# Editing a nanobody against an IPExxxVDY family protein

The starting design was a 126-residue nanobody aimed at an IPExxxVDY family protein from Pasteurellaceae, possibly a single domain of it.

Target: MKKFVGDINIFLNALGEKQGSNLILKAISIVATDFEVEYFECDNIQHTYFHFFKRGVDFVFSKNNDSEFLESIFFYVNKYNNEYYEYPFLEQLFLELDNKFTQNDLIVKFGKPEAYSDNWIRYSINNKYVHFEFNELKELSQITLFIK

Starting nanobody: QVQLVESGGGPVEAGGSLRLSCAASGRVPRTLIMAWFRQAPGKEREFLSVLKWRTGETSIADSVKGRFTMSRDPAKITVYLQMNGLKPEDTAVYYCAALWFFPFGDRSDESIYKDWGQGTQVTVSS

Structure prediction before any mutation:
């Protein structure tokens, strides 16, 4: 797999970090200072969401013991009818990524994916993942970063 | 744990239509994903469709594209599967499933879903 270039690396470095760490603060500073906090608990697992509605981003933390760690980051790319605006810095996120990327364009640029289907393609970097999702018109609609 | 309850199944003649419902009870996060699967007698579960709750965006399996559509009612935490042009091979138990905290991997993979309904039987007569 070819190396990613751009802000993507700052967000990937923040995955798995403890809430409040310098790496997470750096990632937040790229997105915005205006976000809402939501708490959710399911099956004894507590999650904290930072919703950046005006920037099309979610940070999701999960609690392990007494600390919360950044588990995933969502970037919303299309304007579909929602509470979120589109992420405005997509070009800086992937310096080579364009609004017209197909699954094939991603394979040409980044090489063989870890997994794919008709509507998504995924890459892995160690225990971290970059997931690209496409709408029914084959337009990029969401990018999700997560750690296992 | 969140409860999922399917309804709307039953007998139907070939060429007919049914609308399945799946209601979720409890508090759900904005990252909720809901899916429909089915299992015909003697077969493995088959992915049909998935919906992102936050946006209402859906994806439909190729095998039922053009006949089945998925939608939601944002006023109730409820998703629907509209099934048109039903065929005898659509006879199956239809399941609703939910993923609560992070969407990753293949959303057609049944193993990633945390919560499942009990299923509703659809029987299509020829």
């Amino acid at each position: 797999m070819k190396k990613f270039v751009g802000d993507i690396n700052i967000f990937l470095n923040a995955l798995g970090e403890k809430q409040g760490s310098n790496l997470i603060l750096k990632a937040i500073s790229i997105v915005a200072t205006d976000f809402e906090v939501e708490y959710f608990e399911c099956d004894n697992i507590q999650h904290t969401y930072f919703h950046f509605f005006k920037r099309g981003v979610d940070f999701v933390f999960s609690k392990n013991n007494d600390s919360e760690f950044l588990e995933s980051i969502f970037f919303y790319v299309n304007k579909y009818n929602n509470e979120y605006y589109e992420y405005p810095f997509l070009e800086q996120l992937f310096l080579e990524l364009d609004n017209k990327f197909t699954q094939n364009d991603l394979i040409v640029k980044f090489g063989k994916p870890e997994a794919y289907s008709d509507n998504w393609i995924r890459y892995s970097i160690n225990n971290k993942y970059v997931h690209f999702e496409f709408n029914e018109l084959k337009e990029l609609s969401q990018i999700t970063l997560f750690i296992k | 744990q969140v409860q999922l309850v399917e309804s709307g199944g039953g007998p139907v003649e070939a060429g007919g239509s049914l609308r399945l419902s799946c209601a979720a009870s409890g508090r759900v996060p904005r990252t909720l994903i809901m899916a429909w699967f089915r299992q015909a007698p003697g077969k493995e579960r088959e992915f049909l469709s998935v919906l992102k709750w936050r946006t209402g965006e859906t994806s439909i399996a190729d095998s039922v594209k053009g006949r089945f559509t998925m939608s939601r009612d944002p006023a109730k935490i409820t998703v629907y599967l509209q099934m048109n042009g039903l065929k005898p091979e659509d006879t199956a138990v239809y399941y609703c499933a939910a993923l609560w905290f992070f969407p990753f991997g293949d959303r057609s993979d049944e193993s990633i879903y945390k919560d499942w309904g009990q299923g509703t039987q659809v029987t299509v007569s020829s």

All structures here were modeled, so every effect on binding is a prediction rather than a measurement. Numbering runs sequentially along each chain.

The nanobody lay across a face of strands rich in aromatic side chains. CDR1 rested on the target's Phe40, Tyr49 and Phe74 and formed salt bridges with its Glu38 and Glu83. CDR2 reached the target's Tyr76, Tyr80, Tyr84 and Glu133, while CDR3 stretched from target Cys42 and His47 to Trp120 and Phe146. Each round edited the incumbent, the best design so far, beginning with this one.

## Round 1: F101A and G105L

Both edits fell in CDR3, where Phe101 leaned on target His47 and Gly105 grazed target Trp120, Arg122 and His131. The variant was expected to be a weaker binder and was dropped. No reliable pose emerged. Leucine may have crowded a spot suited to glycine, though the lost ring could also have mattered.

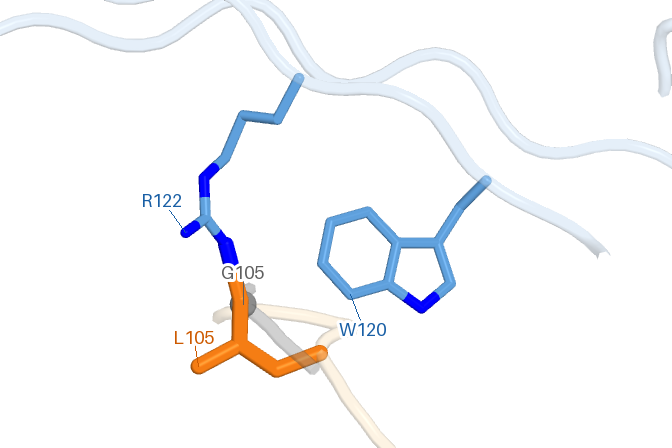
G105L near target Trp120 and Arg122, with the old side chain in gray, the new one in orange and target residues in blue. Here and below, any dashes link polar atoms that lie close in one sampled model; some don't hold up in repeat predictions, and the text doesn't count them.

## Round 2: T55L and G105L

The same Gly105 edit was paired with leucine at CDR2's Thr55, which touched target Tyr80. The calculation disfavored this pair, and the incumbent stayed. Again the model could not place the nanobody with confidence. Suspicion fell on the shared Leu105, although it was never tested alone.

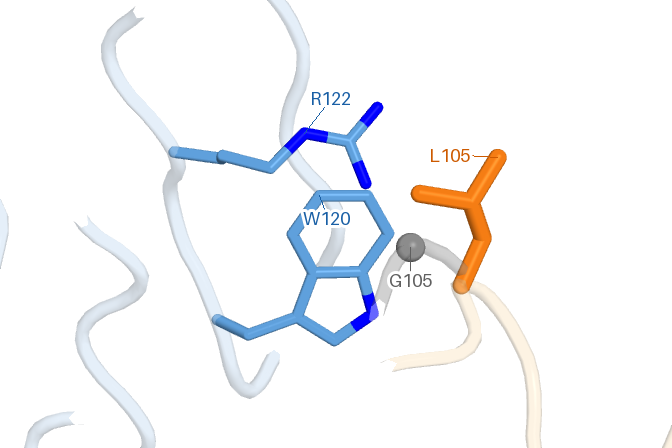
G105L beside target Trp120 and Arg122.

## Round 3: T55N and F102Y

Binder Thr55, next to target Tyr80, became asparagine, and Phe102, which brushed target Ser72 and Phe74, became tyrosine. By the model, this design was more likely to bind, and it became the incumbent.

Asn55 lay against target Asn81, while Tyr102 held no steady contact. Binder Pro103 gained target Thr144 and Phe146, and binder Glu57 left Tyr80. A polar amide may suit that polar target loop, but the benefit could equally have come from CDR3 settling differently.

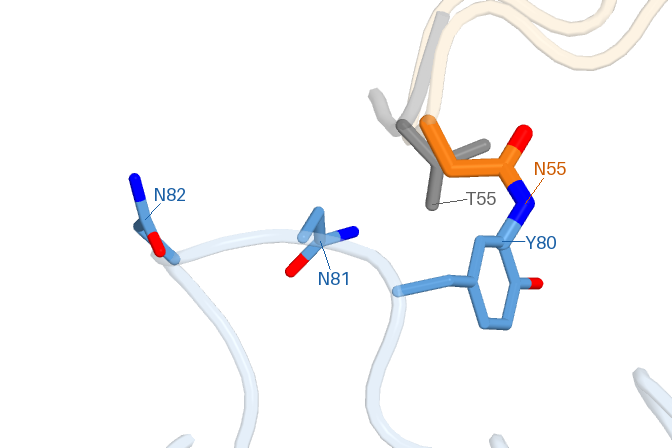
T55N with target Tyr80, Asn81 and Asn82.

## Round 4: F104L and R107Y

In CDR3, Phe104 lay against target Arg122, Phe146 and Lys148, and Arg107 formed a salt bridge with target Glu133. With leucine and tyrosine in their places, predicted binding was about unchanged, so the incumbent remained.

Leu104 kept only Phe146, and Tyr107 rested against Glu133 and hydrogen-bonded to it. Either both edits were nearly neutral or one offset the other.

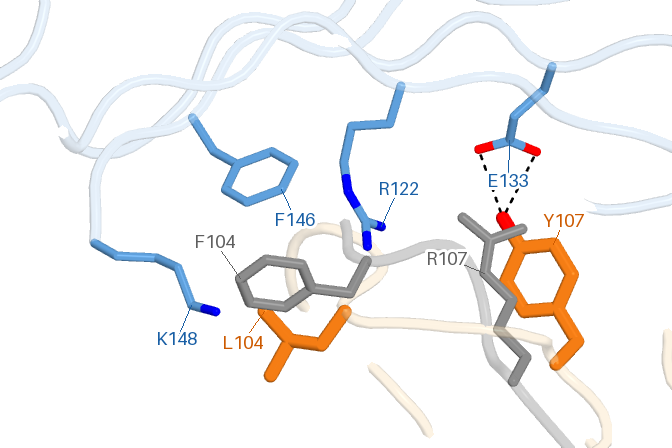
F104L and R107Y among target Arg122, Glu133, Phe146 and Lys148.

## Round 5: G105N and D106Y

The incumbent's Gly105 made a backbone hydrogen bond to target Trp120, which its neighbor Asp106 only skimmed. The calculation strongly disfavored enlarging them to asparagine and tyrosine, and neither edit was kept. The pose became uncertain. Glycine allows backbone angles that other residues resist, so the loop may have lost a shape it needed.

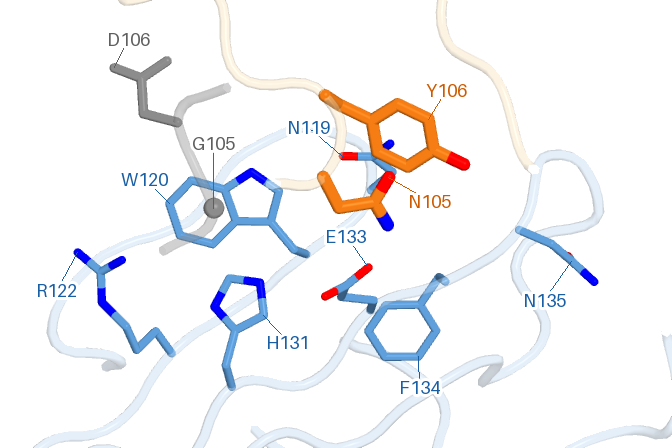
G105N and D106Y, overlaid on the earlier design's pose, near target Trp120, Arg122, His131 and Glu133.

## Round 6: P29D and T31S

In CDR1, Pro29 sat on target Phe40 and Tyr49, while Thr31 hydrogen-bonded to Tyr49 and touched target Phe74. Aspartate and serine there gave what was expected to be a weaker binder, which was set aside. It had no dependable pose. Both edits removed nonpolar surface from an aromatic patch, a plausible cost.

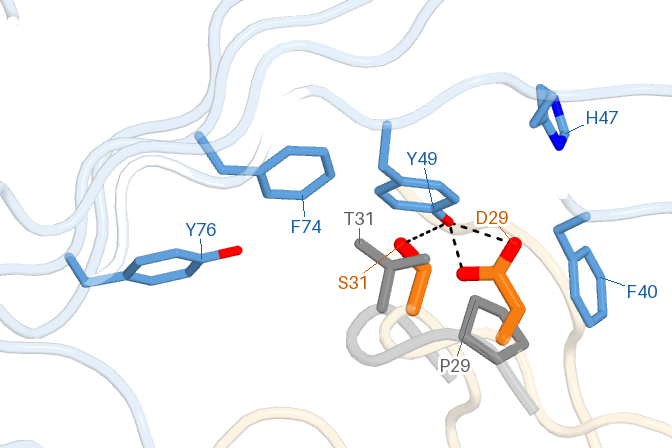
P29D and T31S facing target Phe40, Tyr49 and Phe74.

## Round 7: P29I and R54K

Isoleucine replaced binder Pro29 over target Phe40 and Tyr49. Lysine replaced Arg54, which lay along target Tyr76 and Tyr84 and made a backbone hydrogen bond to target Asn81. The model judged this variant much less likely to bind, and the incumbent held.

No trustworthy pose was found. Isoleucine is nonpolar but lacks proline's rigid ring, and lysine is positive but lacks arginine's flat end, so either loss of shape could have been responsible.

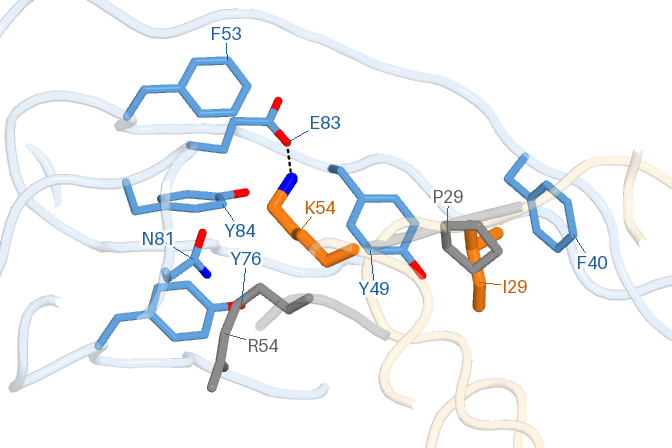
P29I and R54K with target Phe40, Tyr49, Tyr76 and Tyr84.

## Round 8: E57D and G105F

Binder Glu57, at the fringe of target Asn135 and Ser141, was shortened to aspartate. Gly105, bonded through its backbone to target Trp120, became phenylalanine. A far weaker binder was expected, and the pair was discarded. The model settled on no pose. Since Glu57 contributed little contact, bulk at position 105 seemed the likelier cause.

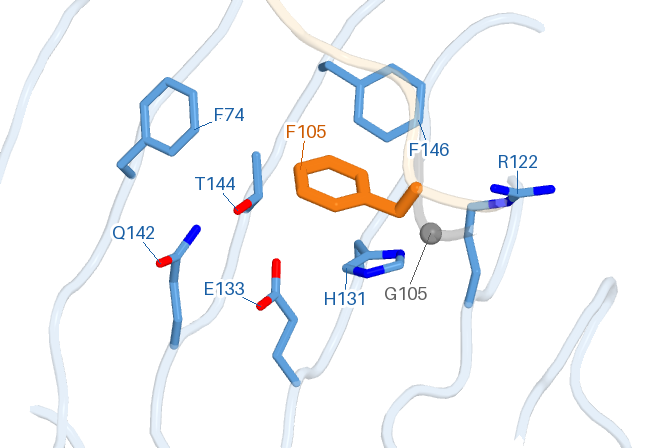
G105F near target Arg122, His131, Glu133 and Phe146.

## Round 9: P103A and R107N

These CDR3 edits replaced Pro103, which touched target Thr144 and Phe146, and Arg107, the salt-bridge partner of target Glu133. The calculation disfavored them, leaving the incumbent in place.

Ala103 touched target Phe74 instead, and Asn107 found no lasting partner. Binder Tyr102 and Gly105 gained hydrogen bonds, but Lys52 and Arg54 lost theirs to target Gln142 and Asn81. Asparagine was probably too short to reach Glu133, and removing proline may have loosened the loop.

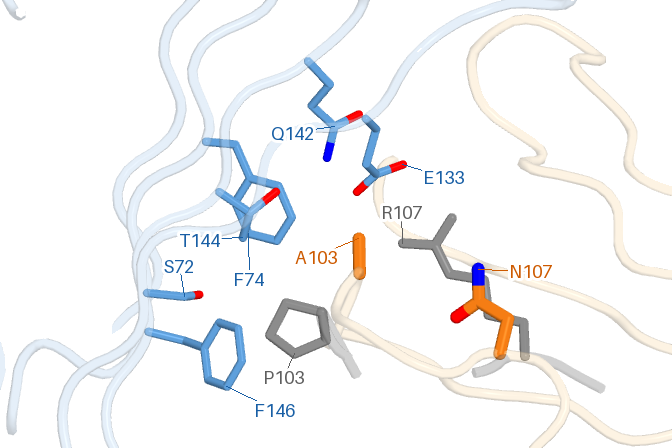
P103A and R107N with target Phe74, Glu133, Thr144 and Phe146.

## Round 10: F101T and R107Y

Binder Phe101, by now touching target His47, Val60, Glu71, Ser72 and Phe74, became threonine. Arg107, paired with target Glu133, became tyrosine. The result was expected to be a much stronger binder and took over as the incumbent.

Thr101 had no steady contact, but neighboring Tyr102 now met target Glu71, Ser72 and Phe146. Tyr107 again hydrogen-bonded to Glu133. Binder Arg27 lost its bond to the backbone of target Tyr39, and Pro103 left Phe146. Removing one ring may have made room for the next, although R107Y could also have helped, with its benefit masked in round 4.

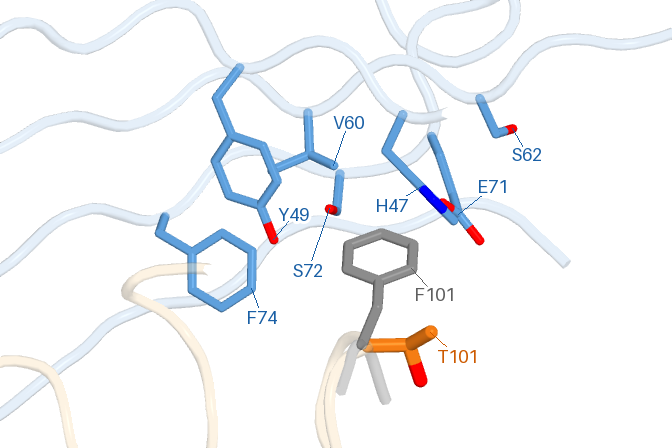
F101T beside target His47, Val60, Glu71, Ser72 and Phe74.

## Round 11: F104A and D106E

Binder Phe104, lying against target Arg122, Tyr129, Phe146 and Lys148, was cut back to alanine. Asp106, hydrogen-bonded to target Ser117 and Trp120, was lengthened to glutamate. Binding was less likely by the model, so neither edit went forward.

Ala104 only grazed Arg122 and Lys148. Glu106 still bonded to Ser117 and touched Trp120, but lost the hydrogen bond to its ring system or backbone. Reduced packing and a poorer polar fit may both have contributed.

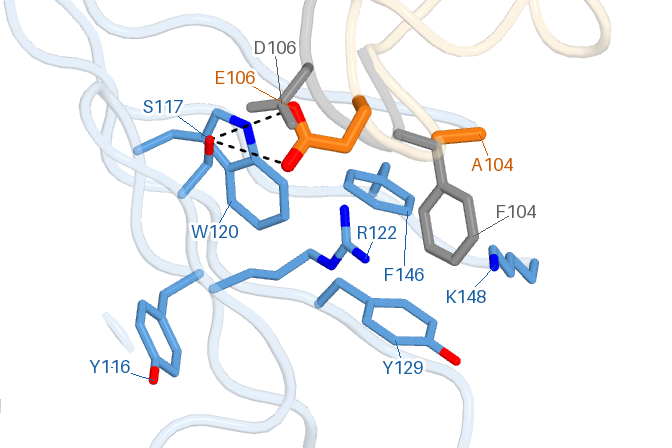
F104A and D106E with target Ser117, Trp120, Arg122 and Phe146.

## Round 12: F104I and G105Q

Isoleucine took the place of binder Phe104 at the patch around target Phe146, and glutamine replaced Gly105, in light contact with target Trp120, Arg122 and His131. The pair was heavily disfavored by the calculation and was dropped. Like every variant lacking Gly105, it had no reliable pose, though isoleucine's branching next to the backbone may have added strain.

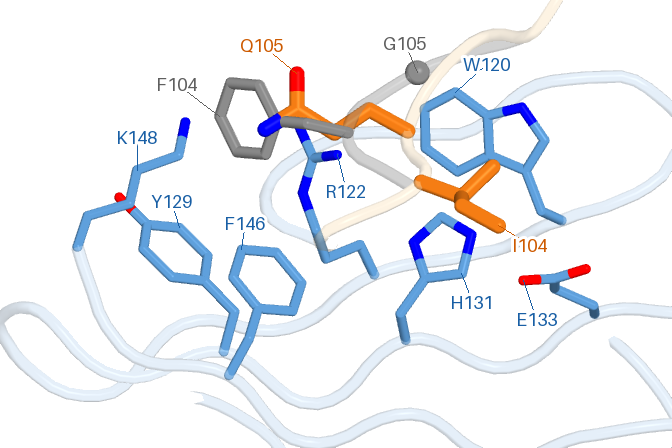
F104I and G105Q near target Trp120, Arg122, His131 and Phe146.

## Round 13: R30W and R54M

Binder Arg30 bridged target Glu38 and Glu83 and touched His51, Phe53 and Tyr84, while binder Arg54 lay along target Tyr76 and Tyr84. With tryptophan and methionine substituted, the design was expected to bind more weakly, and the incumbent stood.

Trp30 touched only Glu83 and Tyr84, whereas Met54 kept the old contacts and added target Tyr80. Hydrogen bonds also shifted elsewhere, but the lost salt bridges were the most plausible cost.

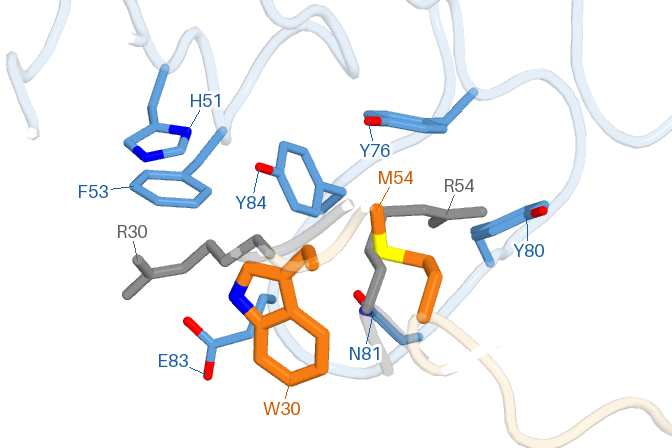
R30W and R54M among target Phe53, Tyr76, Tyr80, Glu83 and Tyr84.

## Round 14: L32Y and R54Y

Tyrosine replaced both CDR1's Leu32, which had no steady target contact, and CDR2's Arg54, alongside target Tyr76 and Tyr84. The calculation favored this design, making it the incumbent.

Tyr54 kept both aromatic neighbors and hydrogen-bonded to target Asn78 in place of Asn81. Binder Arg27 regained the backbone of target Tyr39. A flat, polar side chain seems to suit position 54, consistent with the lysine and methionine results. Tyr32 made no steady contact, but an indirect contribution could not be excluded.

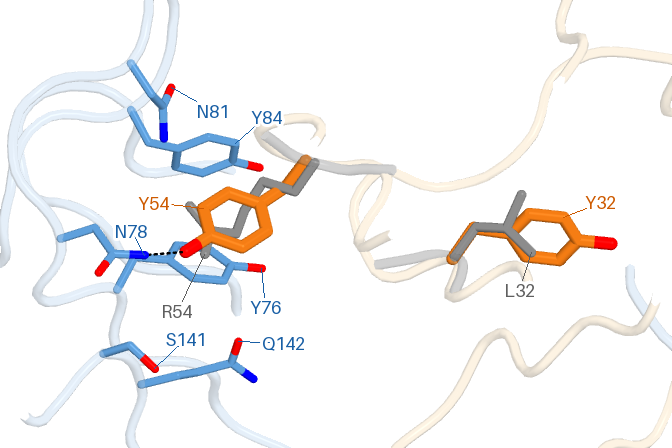
L32Y and R54Y, shown with target Tyr76, Asn78, Asn81 and Tyr84.

## Round 15: K52R and F104I

Binder Lys52, salt-bridged to target Glu133 and hydrogen-bonded to Gln142, became arginine. Phe104, resting on target Phe146, became isoleucine. By the model, the variant was far less likely to bind, and it was not kept.

Arg52 preserved both interactions. Ile104 left Phe146 and made a backbone hydrogen bond to target Arg122, while binder Tyr54 and Asp106 lost their bonds to target Asn78 and Trp120. Isoleucine may have distorted CDR3, as suspected in round 12, though arginine's bulk could share the blame.

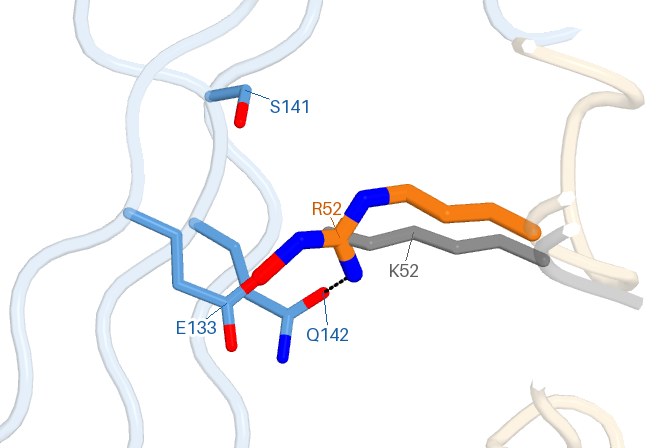
K52R with target Glu133, Ser141 and Gln142.

## The resulting design

The best design came from round 14 and carried L32Y, R54Y, T55N, F101T, F102Y and R107Y. It was expected to be a much stronger binder than the start, and its interface was modeled with confidence.

Final nanobody: QVQLVESGGGPVEAGGSLRLSCAASGRVPRTYIMAWFRQAPGKEREFLSVLKWYNGETSIADSVKGRFTMSRDPAKITVYLQMNGLKPEDTAVYYCAALWTYPFGDYSDESIYKDWGQGTQVTVSS

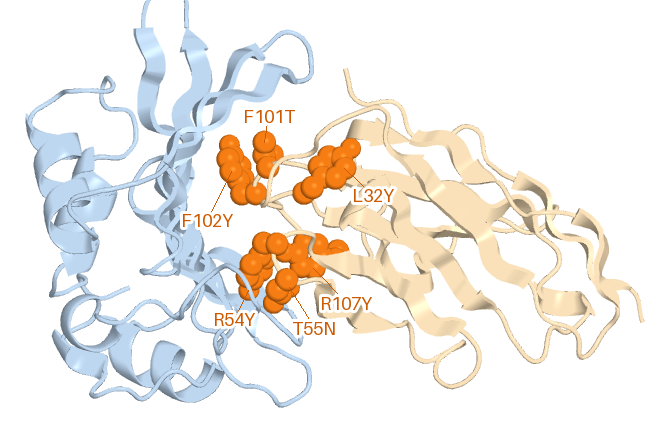
The final complex, with the target in pale blue, the binder in pale orange and side chains that differ from the start as orange spheres.

## What this target wants

Because edits came in pairs, these preferences are inferences. In CDR1, the predictions favor Pro29 and Thr31 against the target's aromatic patch around Tyr49, with Arg27 and Arg30 supplying positive charge to target Glu38 and, through Arg30, Glu83. In CDR2, they favor Lys52 at target Glu133, a flat, hydrogen-bonding Tyr54 at target Tyr76 and Tyr84, and a polar Asn55 beside target Asn81. Binder Ser59 and framework Lys65 add polar contacts with target Glu136.

In CDR3, the favored arrangement puts Trp100 on target Cys42 and His47, a modest threonine at 101 beside the contacting Tyr102, and Phe104 on target Phe146. Asp106 bonds to target Ser117 and Trp120, and Tyr107 is long enough to reach target Glu133.

The predictions argue most consistently against replacing the binder's Gly105. They also discourage giving up Pro29 or Pro103, removing the charge at 30, placing alanine or isoleucine at 104, and shortening 107.